Mutational steps in a minibinder designed against a Bacteroidota carrier domain-containing protein

Target, carrier domain-containing protein (possibly a single domain of it): MEQNEIIAQLRTTLYDVKPQISAAIGNADNFRDDWGLDSLELVEFVARIEQSFKILIPDKDLKELYSLNATAAYLHSKMIVV

Starting minibinder: SEELEEITEEMVFRVLRRVHGGVDERILRRFRRKVRELDRLKKKAEEGDDEDDEEIEEEIEELQEEFYPDLRKYLRERLKEEEEQQ

A model of the two together, with the target as the first chain:
Amino acid sequence: MEQNEIIAQLRTTLYDVKPQISAAIGNADNFRDDWGLDSLELVEFVARIEQSFKILIPDKDLKELYSLNATAAYLHSKMIVV
Amino acid sequence: SEELEEITEEMVFRVLRRVHGGVDERILRRFRRKVRELDRLKKKAEEGDDEDDEEIEEEIEELQEEFYPDLRKYLRERLKEEEEQQ
């Protein structure tokens, strides 16, 4: 799956959680620092990512999911290694 | 470092309700109690001096370490059940 396709799917997922930012947020923008996404919104976002991409994301990896770009890179690495 | 983020009962209800509308009252009560305790500790930290803040922050960290994994596990299971029913 190409990185731009992953990002498009992530935006759809983000829409379910916080639609007001899903179209406006830049790919490199930090969810929390730049757009004020709270901890519960991030937890829901991760759970929906796990469902959509059929993976389990360990708690220790959550710090890597800070932007659309960073999250897509994380997911890309998890889908290719196997 | 994580900020002392304000977590409200409304935020928890919104998340749990969004994941298939309804929630088990026992699950809701569990998370609501933790949120109220976190809110109380955060307000105490805002009103206290620096000496009390370290002890309060440790309590907050302990509660958050229990709260977020519990919520993640619940949401993961709930979203999986929703998918299977479709």

All structures and binding effects described here were computed, and none was measured.

Step 1. The binder received p.Arg14Glu and p.Leu75Ile. Arg14 had no lasting target contact, while Leu75, in helix 3, rested on target Val43 and Ala47. The modelled interaction got stronger, and the variant became the current lead. Glu14 stayed off the interface, whereas Ile75 lay against target Glu44 and Ala47, and binder Arg72 gained packing on target Val46 and Ala47. The branched isoleucine may have seated the helix better, although the mutations were not separated.

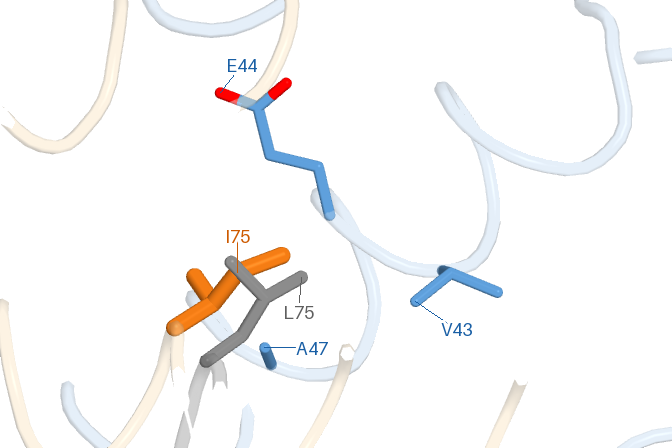
p.Leu75Ile beside target Val43, Glu44 and Ala47, with the old side chain gray, the new one orange and target residues blue. Only one of the repeated predictions is pictured each time, with dashes for its possible hydrogen bonds; the text counts only contacts that most of the models share.

Step 2. p.Arg72His and p.Arg76Pro altered helix 3. Arg72 had bridged to target Glu50 and Asp59, hydrogen-bonded to the Ile57 backbone and packed against Val43, Val46, Ala47 and Leu62. Arg76 had touched target Leu56 and paired with Glu50. Predicted affinity fell sharply, and the lead was kept. No reliable binding pose emerged, plausibly because both positive charges were removed and proline disrupts helices.

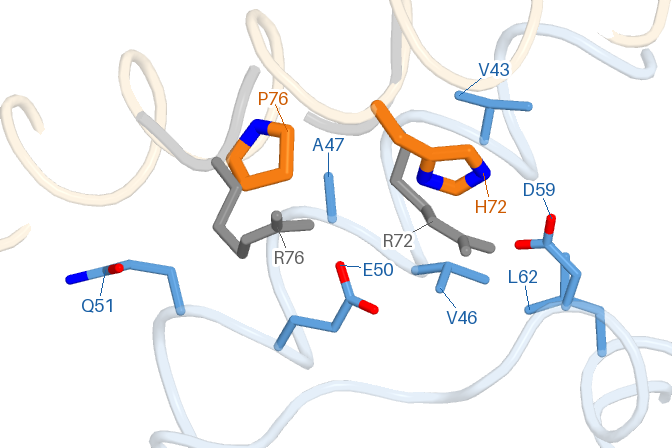
p.Arg72His and p.Arg76Pro, laid onto the earlier pose, near target Val43, Glu50 and Asp59.

Step 3. p.Arg18Val replaced a helix 1 residue salt-bridged to target Glu44, and p.Pro69Ser replaced one that grazed target Asp59. The modelled interaction became much weaker, so both were dropped. The binder could not be placed with confidence. Losing the salt bridge seemed the likelier cause, since valine is short and uncharged.

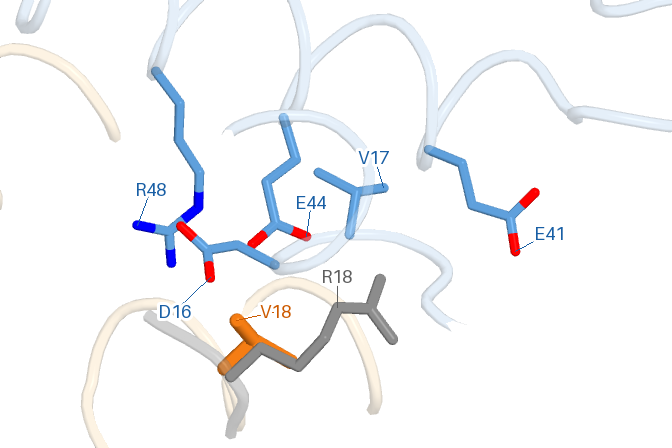
p.Arg18Val near target Val17, Glu44 and Arg48.

Step 4. p.Arg72Tyr again replaced the arginine paired with target Glu50 and Asp59, while p.Glu83Gln changed a residue bonded to target Gln51 and Lys54. The pair was expected to reduce affinity greatly and was not retained. The pose was uncertain. Both mutations removed charges used in salt bridges, and a rigid ring may also have fitted poorly at position 72.

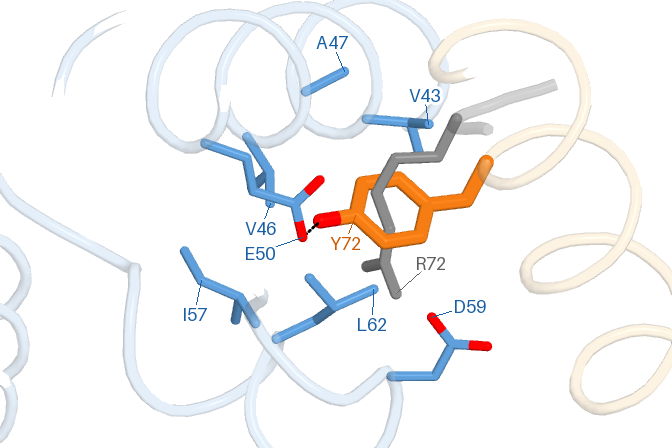
p.Arg72Tyr among target Val43, Ala47, Glu50 and Asp59.

Step 5. p.Pro69Arg and p.Arg72Leu replaced, respectively, the proline skimming target Asp59 and the arginine spanning target Val43, Ala47, Glu50 and Asp59. This variant was expected to enhance affinity and became the current lead. Leu72 packed on target Val43 and Ala47, Arg69 made no persistent contact, and binder Arg76 picked up the hydrogen bond to the target Ile57 backbone. Aliphatic packing apparently sufficed at position 72, and removing a proline may have steadied helix 3.

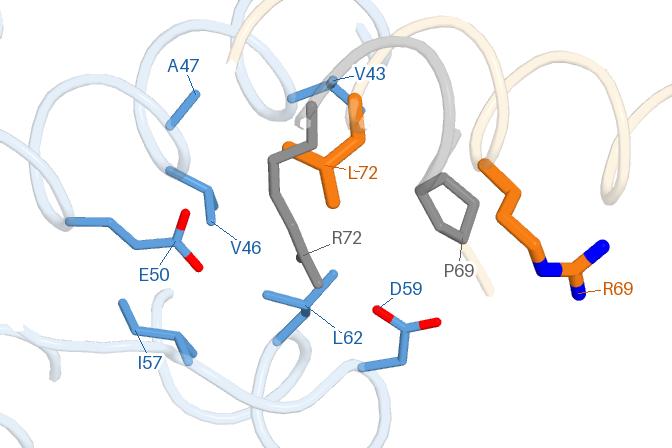
p.Arg72Leu and p.Pro69Arg near target Val43, Ala47 and Asp59.

Step 6. p.Leu72Arg and p.Ile75Leu restored starting residues in place of those covering target Val43, Glu44 and Ala47. With them came p.Leu79Glu, at a residue touching target Ala47, Arg48 and Gln51. The modelled interaction weakened markedly, and the lead stood. Arg72 recovered its salt bridges, but Leu75 made only glancing contact and Glu79 touched only target Gln51. The charge pairs apparently could not make up for poorer packing around target Ala47.

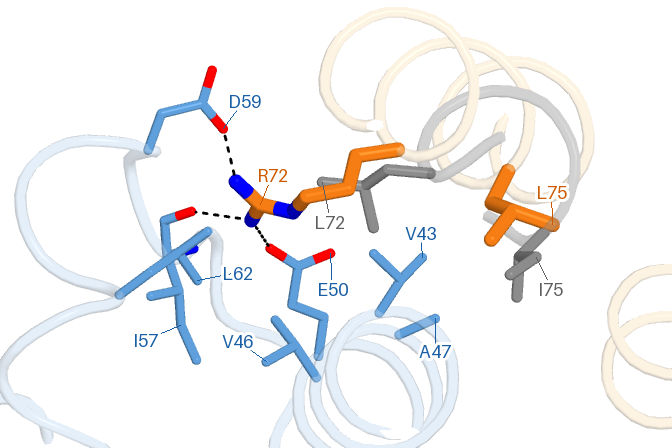
p.Leu72Arg and p.Ile75Leu near target Val43, Ala47, Glu50 and Asp59.

Step 7. p.Glu5Asp, p.Ile7Gln and p.Leu71Glu were combined. Glu5, in the N-terminal loop, had paired with target Arg32 and hydrogen-bonded to the side chain and backbone of Ser39. Ile7 and Leu71 had both contacted target Leu40, and Leu71 also Val43. A large loss of affinity was predicted, and the set was discarded. No dependable pose was found. Polar groups probably suited the hydrophobic patch poorly, and aspartate may have been too short for its partners.

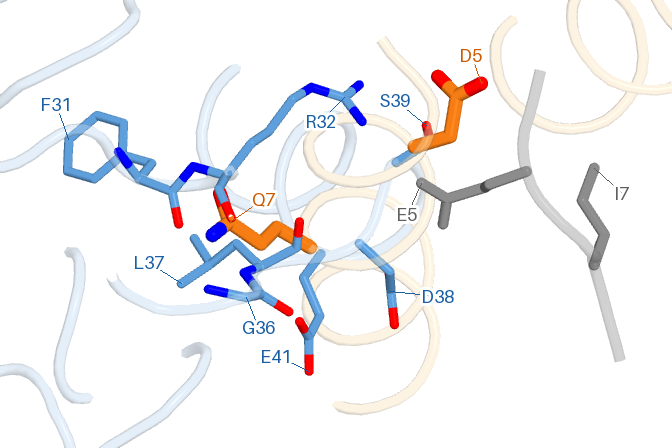
p.Glu5Asp and p.Ile7Gln, laid onto the earlier pose, near target Arg32, Asp38 and Ser39.

Step 8. p.Glu5Ala removed the carboxylate held by target Arg32 and Ser39, and p.Glu83Asp shortened a residue then only brushing target Gln51. The modelled interaction was far weaker, leaving the lead in place. The binder had no well-defined position. Because Glu83 was contributing little contact, loss of the Glu5 bonds was the more plausible explanation.

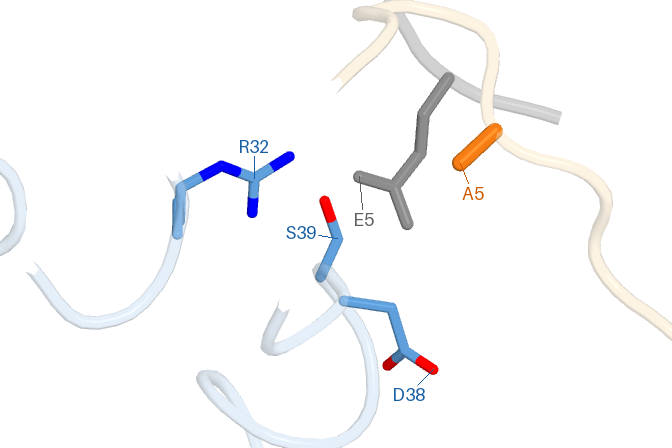
p.Glu5Ala beside target Arg32, Asp38 and Ser39.

Step 9. p.Arg32Lys changed a binder helix 2 residue with no stable target contact, and p.Tyr68Leu changed one lying against target Ser39 and Leu40. Predicted affinity rose, and both mutations entered the current lead. Lys32 remained away from the target, while Leu68 kept the tyrosine's partners and added target Val43. A smaller aliphatic side chain may have fitted this patch more closely.

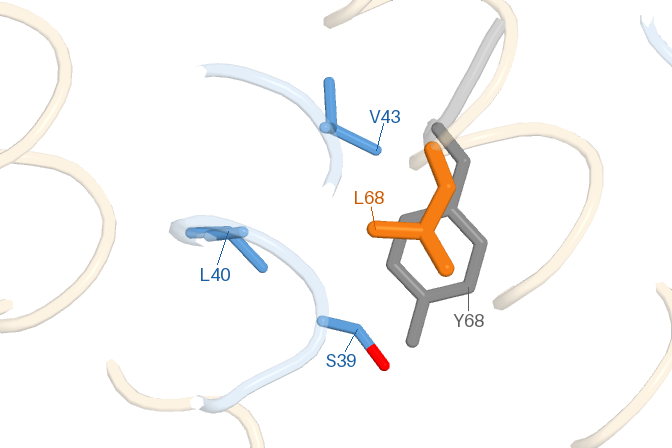
p.Tyr68Leu against target Ser39, Leu40 and Val43.

Step 10. p.Phe67Ile replaced a ring resting on target Leu40, and p.Arg76Gln replaced the residue bonded to target Glu50 and the Ile57 backbone. Together they were expected to reduce affinity severely, and neither was kept. The model gave no trustworthy pose. With Arg72 already gone, the binder probably lost its remaining salt bridge to target Glu50, though the smaller residue at position 67 could also have mattered.

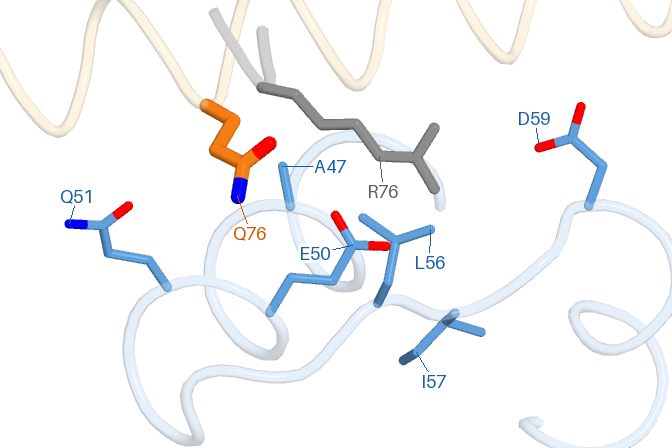
p.Arg76Gln near target Glu50, Leu56 and Ile57.

Step 11. p.Met11Asn and p.Val12Tyr changed helix 1 neighbours that both packed on target Leu40, with Met11 also reaching Asp38. The modelled interaction got much weaker, and the lead was unchanged. Asn11 touched only target Leu40, and Tyr12 scarcely reached it. Binder Glu5 lost its bonds to target Arg32 and the Ser39 backbone, and binder Glu6 paired with that arginine instead. The changes in size and polarity may have shifted the adjoining loop.

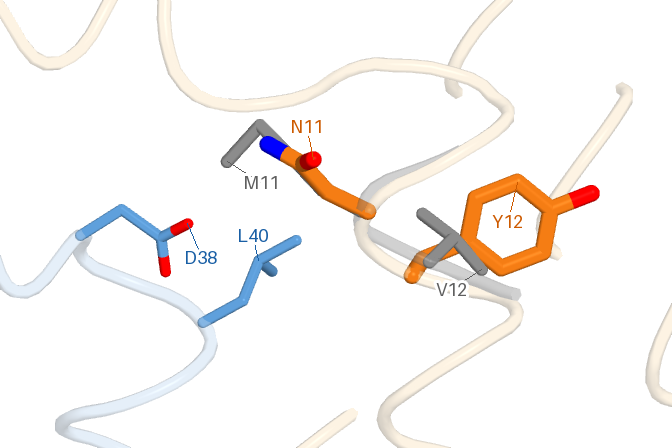
p.Met11Asn and p.Val12Tyr beside target Asp38 and Leu40.

Step 12. p.Val15Tyr and p.Arg18Tyr put aromatic rings on helix 1. Val15 had contacted target Leu40, and Arg18 had engaged target Val17, Glu44 and Arg48. Expected affinity dropped steeply, so the variant was set aside. Its placement was unresolved. As in step 3, the charge that paired with target Glu44 was gone, and the rings may have added crowding.

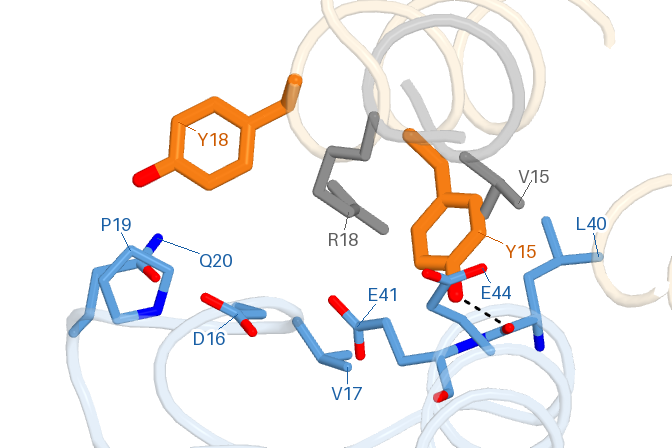
p.Val15Tyr and p.Arg18Tyr near target Val17, Leu40 and Glu44.

Step 13. p.Val19Met, p.Phe67Tyr and p.Glu83Gln altered residues that met target Glu44, Leu40 and Lys54, respectively. The computed interaction weakened greatly, and the lead was retained. No convincing pose was obtained. A longer side chain at position 19 or a hydroxyl near target Leu40 could have interfered, but the contacts did not identify a cause.

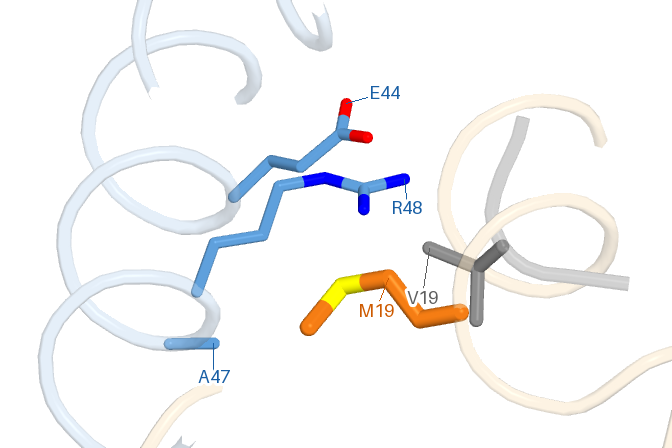
p.Val19Met near target Glu44, Ala47 and Arg48.

Step 14. p.Glu5Ala was paired with p.Leu79Glu, changing the residue bonded to target Arg32 and Ser39 and the one packed on target Ala47 and Arg48. The combination was expected to reduce affinity heavily and was rejected. The pose was again indeterminate. Each mutation had appeared in an earlier, much weaker prediction, suggesting that both polar anchoring and nonpolar packing mattered at these ends of the interface.

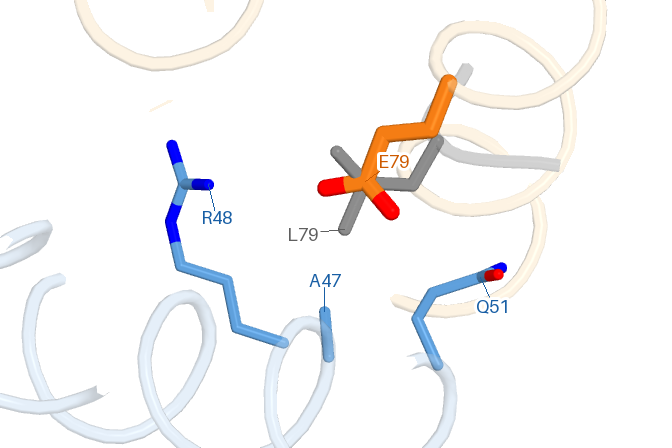
p.Leu79Glu beside target Ala47, Arg48 and Gln51.

Step 15. p.Val12Ile and p.Leu79Phe enlarged residues lying on target Leu40 and on target Ala47 and Arg48, respectively. Predicted affinity was essentially unchanged, and the lead stayed. Ile12 kept its contact and Phe79 packed on target Ala47, Arg48 and Gln51, while binder Glu83 lost its salt bridge to target Lys54. Both positions seemed to tolerate a somewhat larger hydrophobic residue.

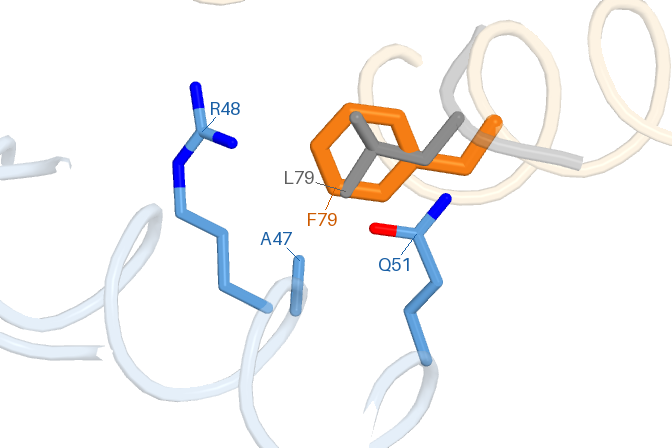
p.Leu79Phe against target Ala47, Arg48 and Gln51.

Step 16. p.Phe13Asp, p.Ala45Leu and p.Glu58Lys changed one residue in each binder helix, none in steady contact with the target. The modelled interaction got stronger, and this variant became the current lead. The new residues also stayed clear of the target, and binder Val12 lost its contact with target Leu40. The contacts did not explain the gain, which may have arisen within the binder's own fold.

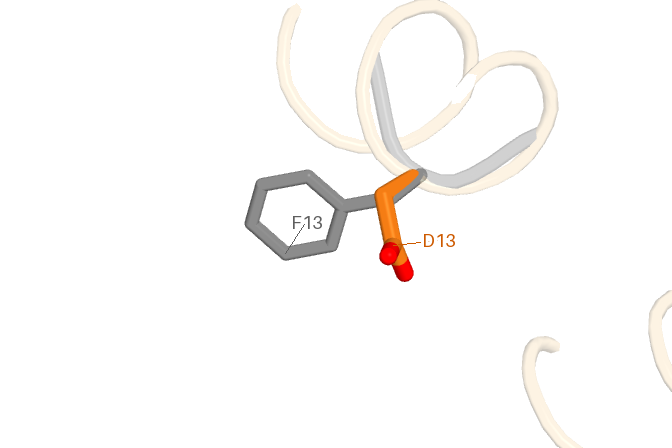
p.Phe13Asp, with no target residue close enough to be drawn.

Step 17. p.Asp70Glu lengthened a residue with no regular target contact, and p.Glu83Ala removed the partner of target Lys54. The modelled interaction remained about as strong, and neither mutation was adopted. Glu70 stayed off the interface and Ala83 merely grazed target Gln51. The peripheral salt bridge thus appeared dispensable, pointing suspicion toward the accompanying mutations in steps 4, 8 and 13.

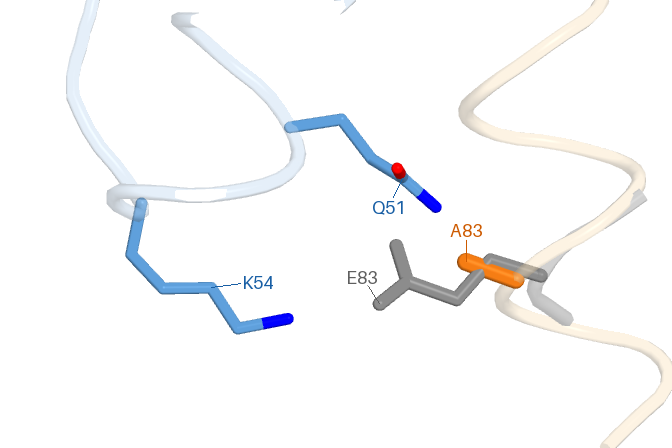
p.Glu83Ala near target Gln51 and Lys54.

Step 18. p.Met11His and p.Leu71Lys replaced residues that shared target Leu40, with Met11 also touching Asp38 and Leu71 touching Val43. They were expected to reduce affinity substantially and were not carried forward. No credible pose resulted. Burying polar or charged groups against this hydrophobic patch was probably costly.

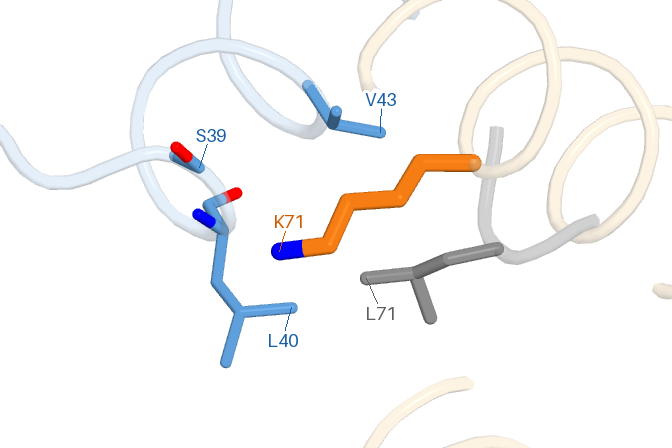
p.Leu71Lys beside target Ser39, Leu40 and Val43.

Step 19. p.Leu71Glu, p.Leu72Trp and p.Leu79Arg replaced leucines that together covered target Leu40, Val43, Ala47 and Arg48. The modelled interaction became far weaker, and the lead was kept. The binder's position could not be established. Charges and a bulky ring likely spoiled the nonpolar face of helix 3, and Arg79 may have been repelled by target Arg48.

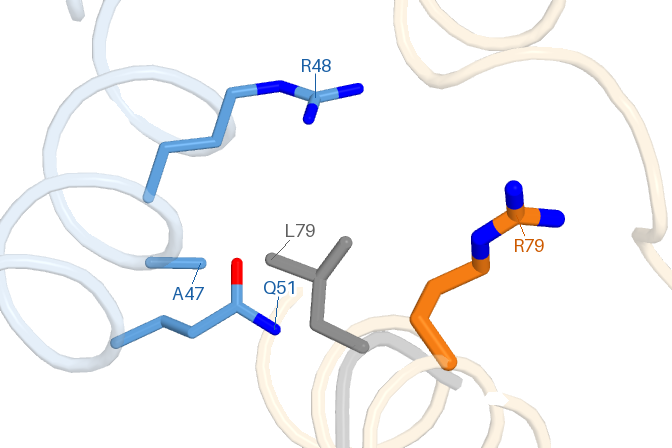
p.Leu79Arg, laid onto the earlier pose, near target Ala47, Arg48 and Gln51.

The best design was the lead from step 16, which carried the mutations of steps 1, 5, 9 and 16. Its interface was modelled with confidence, and it was predicted to bind far more strongly than the starting design.

Final minibinder: SEELEEITEEMVDEVLRRVHGGVDERILRRFKRKVRELDRLKKKLEEGDDEDDEEIEKEIEELQEEFLRDLLKYIRERLKEEEEQQ

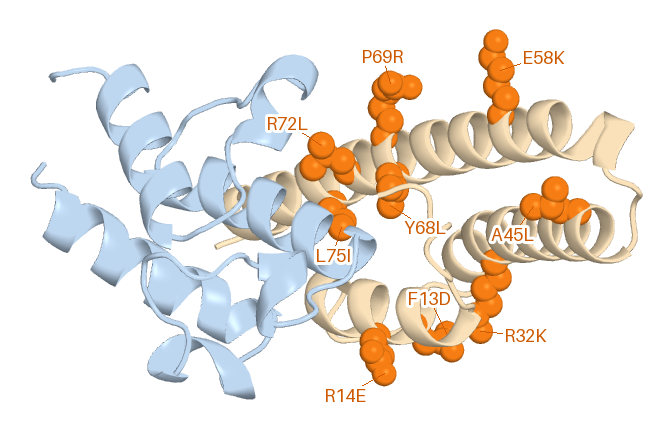
The final complex, with the target pale blue, the binder pale orange and side chains differing from the start as orange spheres.

Overall, the predictions favored a nonpolar binder face over target Leu40, Val43 and Ala47. Binder Ile7, Met11, Val15 and Phe67 gathered around target Leu40, while aliphatic Leu68, Leu71, Leu72, Ile75 and Leu79 followed the target helix, with phenylalanine tolerated at position 79. Around this face, they favored long, complementary charged side chains: binder Glu5 for target Arg32 and Ser39, binder Arg18 for target Glu44, and binder Arg76 for target Glu50 and the Ile57 backbone. Binder Arg69 also paired with target Asp59 in the final model, whereas the salt bridges of binder Arg72 and Glu83 appeared expendable.

Because mutations always came in groups, individual effects remained inferences. With that caveat, the predictions favored avoiding polar or charged residues at binder positions 11, 71 and 79, aromatic rings at 12, 15 and 72, proline within helix 3, and any shortening or neutralizing of Glu5, Arg18 or Arg76.